The target is the 30S ribosomal protein S30 from Pseudomonadota.

Target sequence: MEVEVQARGLSAAPFLRQHARQRMKSALGRFRYSVHAVSVRLGDINGPRGGADKLCRIVVRLKNSSLVVIEELGDDIFQVIDKVADRVHQSVSRQVGRIKRNGRGGPGRPNLLDSPELLPEAV

Starting binder: MEFAVVFTPSQFRRLRELRAKRNREFAAVRNDGGLGRAERRRRFREIFRGYMQEVRDMLAADARAQ

Co-folded model of the target and the binder:
Amino acid sequence: MEVEVQARGLSAAPFLRQHARQRMKSALGRFRYSVHAVSVRLGDINGPRGGADKLCRIVVRLKNSSLVVIEELGDDIFQVIDKVADRVHQSVSRQVGRIKRNGRGGPGRPNLLDSPELLPEAV
Amino acid sequence: MEFAVVFTPSQFRRLRELRAKRNREFAAVRNDGGLGRAERRRRFREIFRGYMQEVRDMLAADARAQ
Repeated sequence: MEVEVQARGLSAAPFLRQHARQRMKSALGRFRYSVHAVSVRLGDINGPRGGADKLCRIVVRLKNSSLVVIEELGDDIFQVIDKVADRVHQSVSRQVGRIKRNGRGGPGRPNLLDSPELLPEAV
Repeated sequence: MEFAVVFTPSQFRRLRELRAKRNREFAAVRNDGGLGRAERRRRFREIFRGYMQEVRDMLAADARAQ
């Protein structure tokens, strides 16, 4: 399970990237065989000058080609990261459970890995 | 403020379009030198709420078409 984290316009970006990566691995580790890729984008809407408007976007690509997307806007980047990590765990758990019960692989759905426009983007 | 949604590939493409619109609206607020911090904060949250509602409307429309 590969986790990519990008951070723009945030002080202590290396520390924030490591924290987010650790939270994603903790939140999704038991689903690693169902998860193809995880992308995390962190930023401040105010740009490099900064402010109190932190945004995080998580995109989880599951092996059945479905995507779980979580976005959070808040004042404090650490609280934002913690909230999205809890939600991504809950959302992926539900979707993985749904796939296992229904057996839906989505035959006829486009393959997300072959479409560059479906790859994670900057926040 | 948060949202979490499960998307098909087609819905994700449309989500990209809605996000691009949101990001243009964010940029307009960010670049408005006449806005104070509290006003920018309010505008960003209003924009984000509108974006979330557009995503919900898209998903609801798709569910009814099924």

Every structure and binding effect described here is inferred by computation, not observed in an experiment.

We begin with the binder mutant R22Y/R45K, which is predicted to be severely damaging. In the starting binder, R22 in the first helix forms a salt bridge with target E71, while R45 in the second pairs with target D53 and D75 and rests against L73. The mutant cannot be placed reliably on the target, so its contacts are unknown. Tyrosine cannot make a salt bridge, which may matter, but either mutation could be responsible. The start remains the running best.

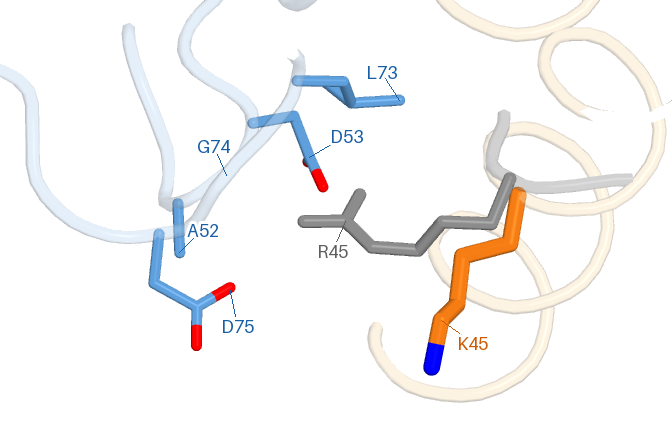
R45K, laid onto the earlier design's pose, with the old side chain in gray, the new in orange, and target residues including D53, L73 and D75 in blue. Only one of the repeated predictions is pictured each time, with dashes for its possible hydrogen bonds; the text counts only contacts that most of the models share.

R13D/R41Q underperforms the start in silico. Binder R13 only grazes target L118, and aspartate there finds no lasting partner. Binder R41 trades its salt bridge to target D75 for glutamine packing against D53, and binder R45 loses its own bridge to D75. Poorer charge pairing with this acidic patch is a plausible cause.

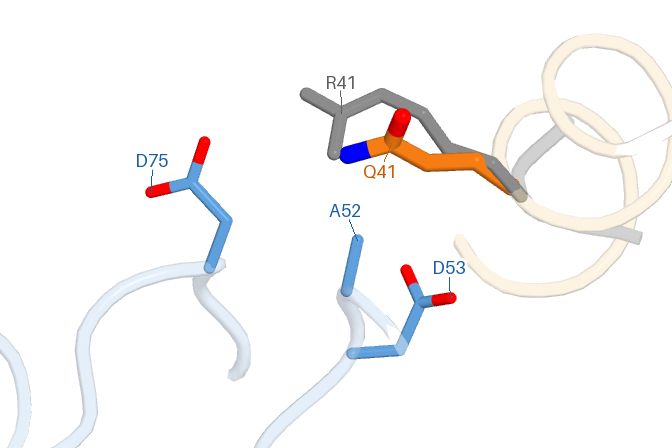
R41Q beside target A52, D53 and D75.

F44A is expected to reduce affinity. The binder's F44 ring, on the second helix, lies against target I45 and D53, whereas alanine hardly reaches the surface. Since this mutation stands alone, we can reasonably infer that the ring's packing is useful.

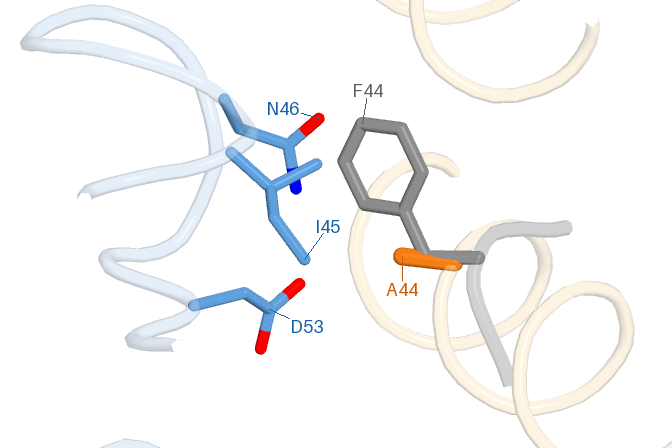
F44A with target I45, N46 and D53.

For R19M/F48I, the predicted effect is strongly negative. Methionine at binder position 19 still touches target R57 and removes a like-charge pairing, but gives up a salt bridge to target E121. Binder F48 spans target L55, E71 and L73, while the smaller, branched isoleucine only brushes L73, and the binder shifts. Lost aromatic coverage may contribute, though the mutations are not tested separately.

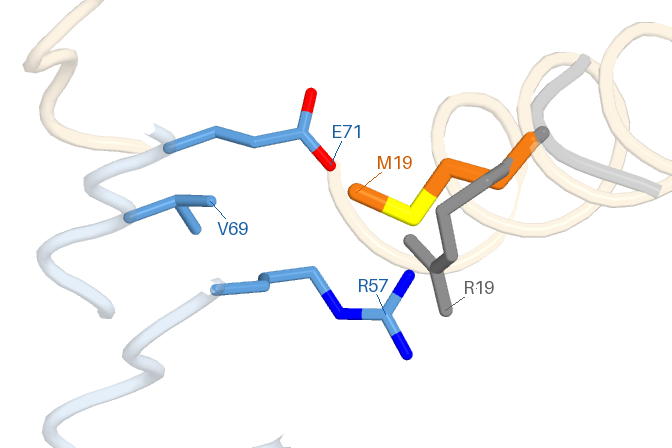
R19M near target R57, V69 and E71, with the old binder laid onto the new pose.

E2Q/R45Q outperforms the start in silico and becomes the running best. On the binder's strand, E2 has a salt bridge to target R87. Glutamine instead hydrogen bonds to target E72 and R87 and lies against I70. An amide both donates and accepts hydrogen bonds, which may suit a site between opposite charges. Binder Q45 gives up the arginine's salt bridges, so those are evidently dispensable here. The pose also adjusts, bringing binder A4 against target R87 and binder P9 against target S65 and L67.

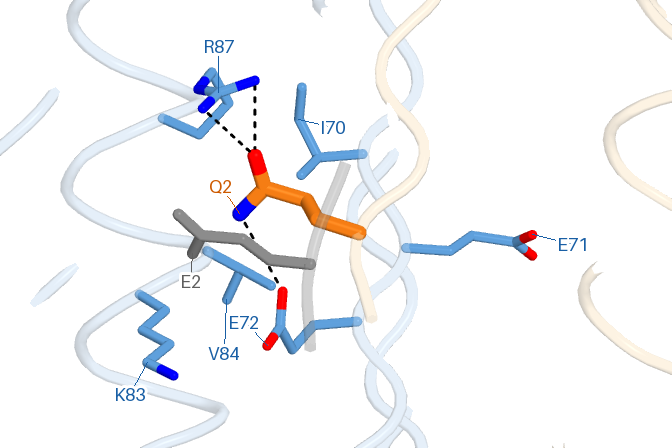
E2Q among target I70, E72, K83 and R87.

Adding F3L is predicted to be advantageous, and we carry it forward. Either residue at binder position 3 pairs its backbone with target E71, as neighboring strands do in a sheet. Leucine keeps the packing against E71 but drops that against target V69, so the contacts do not explain the gain.

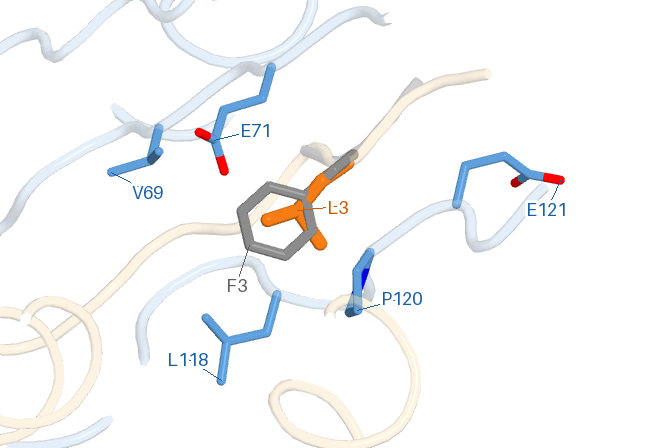
F3L with target V69, E71 and L118.

M1I underperforms the running best in silico. At the tip of the binder's strand, isoleucine preserves the backbone pairing and packing with target L73, but the hydrogen bond to target E72 disappears and the pose moves. Branching close to the backbone may fit less comfortably than flexible methionine.

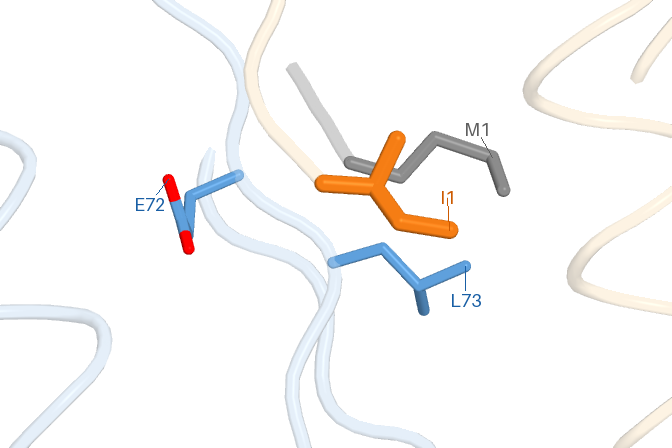
M1I beside target E72 and L73.

With Q2E/F44Y, the predicted effect is negative. Glutamate at binder position 2 regains the salt bridge to target R87, but puts a negative charge near target E72, a possible penalty. Binder Y44 keeps the ring's packing and adds a hydrogen bond to target N46. Meanwhile, binder R40 loses its bond to that asparagine and binder R41 its bridge to target D75, so either site could bear the cost.

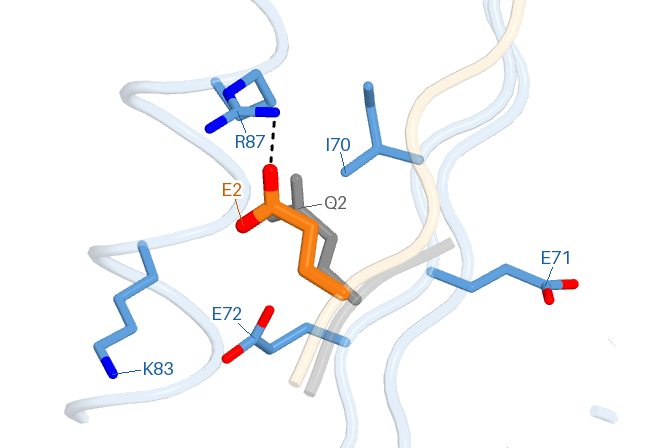
Q2E with target I70, E72 and R87.

F7V/L15F is predicted to be tolerated, with essentially no change. Binder V7 maintains the backbone pairing with target L67 but loses the ring's contact with V69. Binder F15 now settles against that valine, which leucine scarcely reaches. One ring may be compensating for the other. We keep the running best as it is.

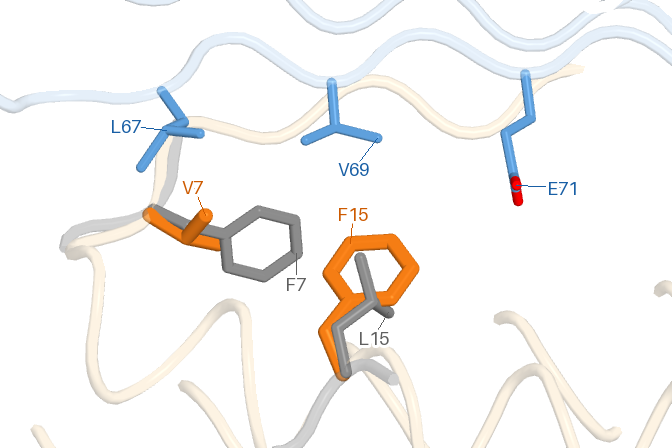
F7V/L15F alongside target L67, V69 and E71.

R41M/L59R is expected to reduce affinity. Methionine at binder position 41 rests on target D53 but cannot replace the salt bridge to D75. Binder position 59 has no persistent contact before or after. This echoes the mutant containing R41Q and suggests that the positive charge matters, although each case includes a second mutation.

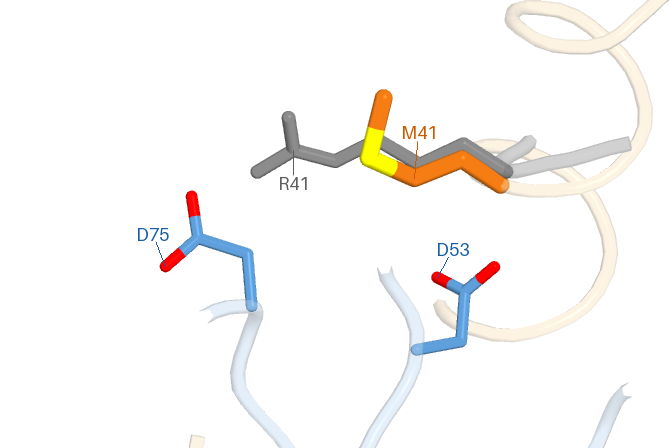
R41M next to target D53 and D75.

Q2V is predicted to be damaging. Valine still touches target R87, but loses glutamine's hydrogen bonds to E72 and R87 and its packing against I70. Binder M1 also loses its bond to target E72. Simply being uncharged appears insufficient here; the amide's reach and polarity probably count too.

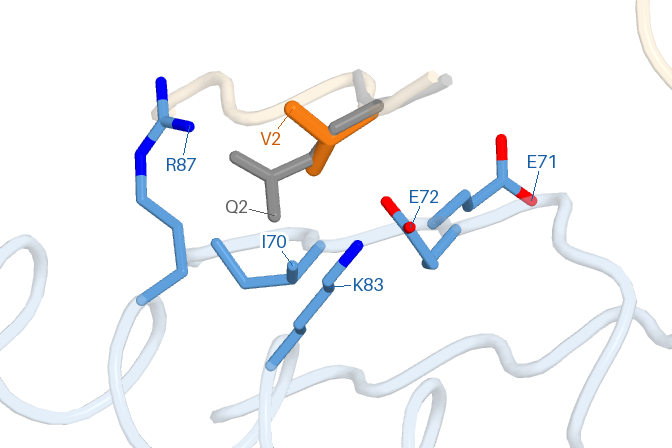
Q2V among target I70, E72 and R87.

In silico, F48W underperforms the running best. Tryptophan meets the same target residues as phenylalanine, namely L55, E71 and L73, but the pose changes and binder R40 approaches the like-charged target R49. The larger ring may displace the helix. Taken with the mutant containing F48I, this suggests a site sensitive to size and shape.

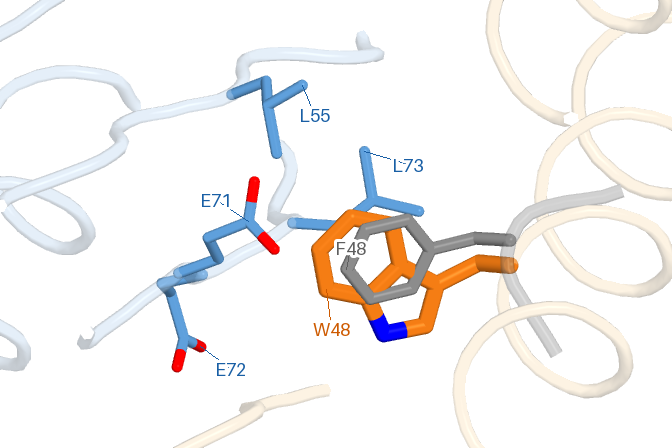
F48W against target L55, E71 and L73.

Q2K/F12M is expected to reduce affinity sharply. Lysine at binder position 2 replaces the hydrogen bond to target R87 with a pairing of positive charges. In the first helix, binder F12 covers target V59, L67 and V69, and methionine no longer reaches V59. The binder shifts, and its P9 comes away from target S65 and L67. Repulsion and thinner hydrophobic packing could both contribute.

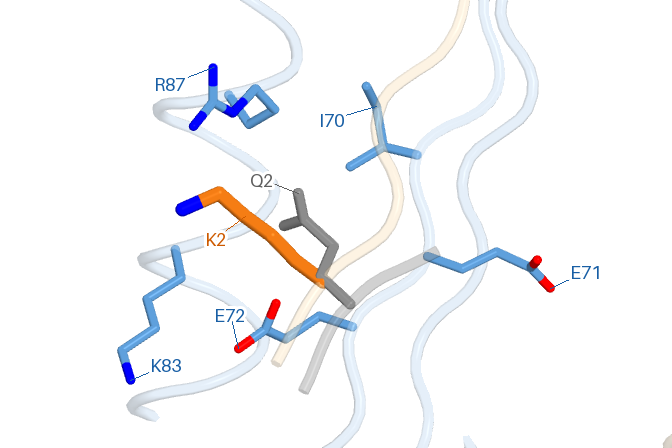
Q2K with target E72, K83 and R87.

V6N/R19D underperforms by a wide margin in silico. At binder position 6, asparagine, like valine, only skims the target around S66, V68 and Q95. Binder D19 turns a like-charge contact with target R57 into a salt bridge, which looks attractive locally. But the pose moves, binder R22 comes close to that same arginine, and binder M1, L3 and P9 lose packing. Asparagine favors strands less than valine does, which offers one possible explanation.

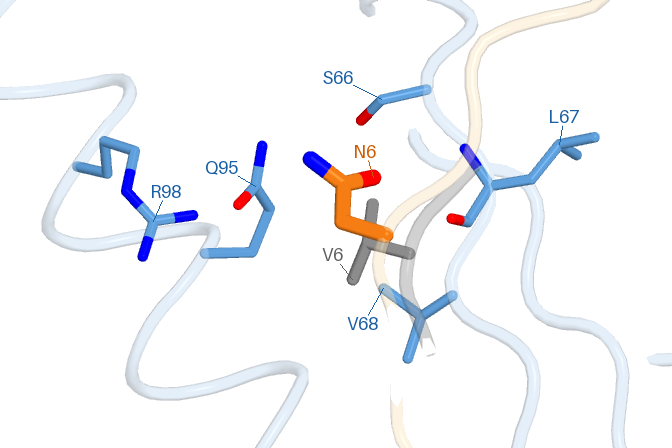
V6N near target S66, V68, Q95 and R98, with the old binder laid onto the new pose.

For V6L alone, the predicted effect is strongly negative. Leucine makes firmer contact with target Q95 than valine does, so the contacts do not account for the result. Both replacements tried here lack valine's branch at the beta carbon, and that shape may help hold the binder's strand extended.

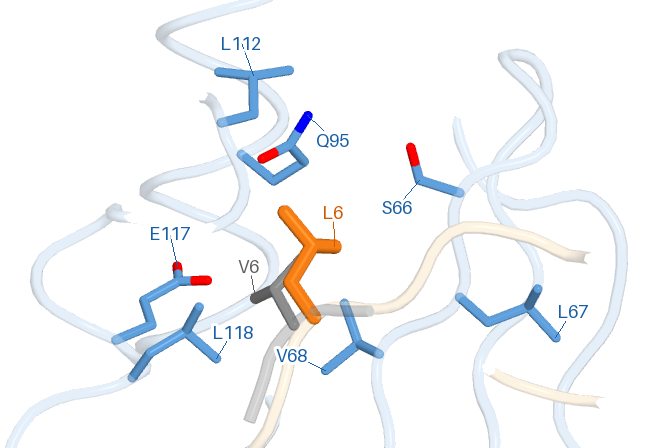
V6L among target S66, L67, V68 and Q95.

F7V/R16E is expected to enhance affinity, and both mutations are kept. Binder V7 retains the backbone pairing with target L67 and now packs against it, in place of the ring's contact with V69. Binder R16 has no stable partner in the running best, whereas glutamate forms a salt bridge with target R57 in a shifted pose. That charge match is an appealing explanation, given the neutral result of F7V/L15F, but R16E is never tested alone.

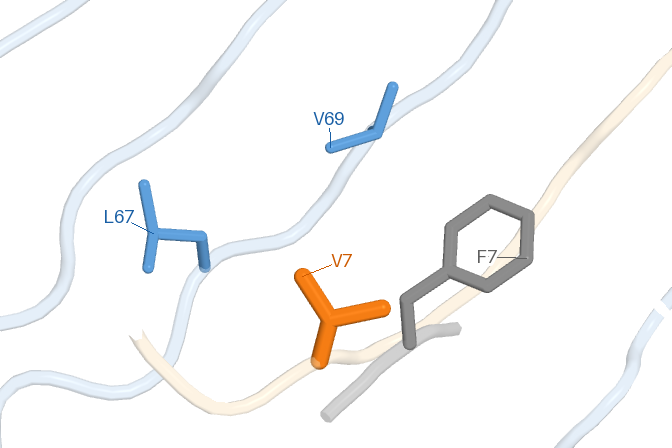
F7V beside target L67 and V69.

The overall best design therefore carries E2Q/F3L/F7V/R16E/R45Q, and it far outperforms the start in silico.

Final binder: MQLAVVVTPSQFRRLEELRAKRNREFAAVRNDGGLGRAERRRRFQEIFRGYMQEVRDMLAADARAQ

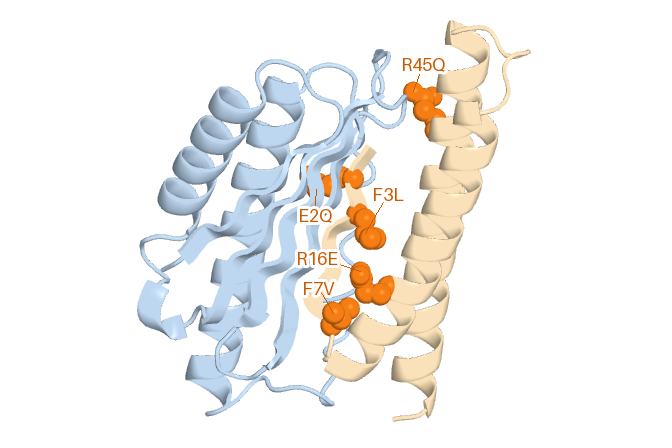
The whole final complex, with the target in pale blue, the binder in pale orange, and the side chains of E2Q/F3L/F7V/R16E/R45Q as orange spheres.

So what does this target want? The predictions favor a binder strand whose positions 1, 3, 5 and 7 pair with the backbone of target L73, E71, V69 and L67. Along that strand they prefer methionine at 1, leucine at 3, valine at 6 and, at 2, an amide that links target E72 and R87. Valine suffices at 7.

On the binder's helices, they favor phenylalanines for packing: F12 over target V59, L67 and V69, F44 against target I45 and D53, and F48 across target L55, E71 and L73. Around these rings sit complementary charges, with binder E16, R22 and R41 facing target R57, E71 and D75, respectively. The support for those charges, and for F12, comes from paired mutations.

The predictions argue against a charge or valine at binder position 2, isoleucine at 1, leucine at 6, removing the ring at 44 and resizing it at 48. They also caution against judging a mutation by a new contact alone, since several mutants gain one and still have weaker predicted binding.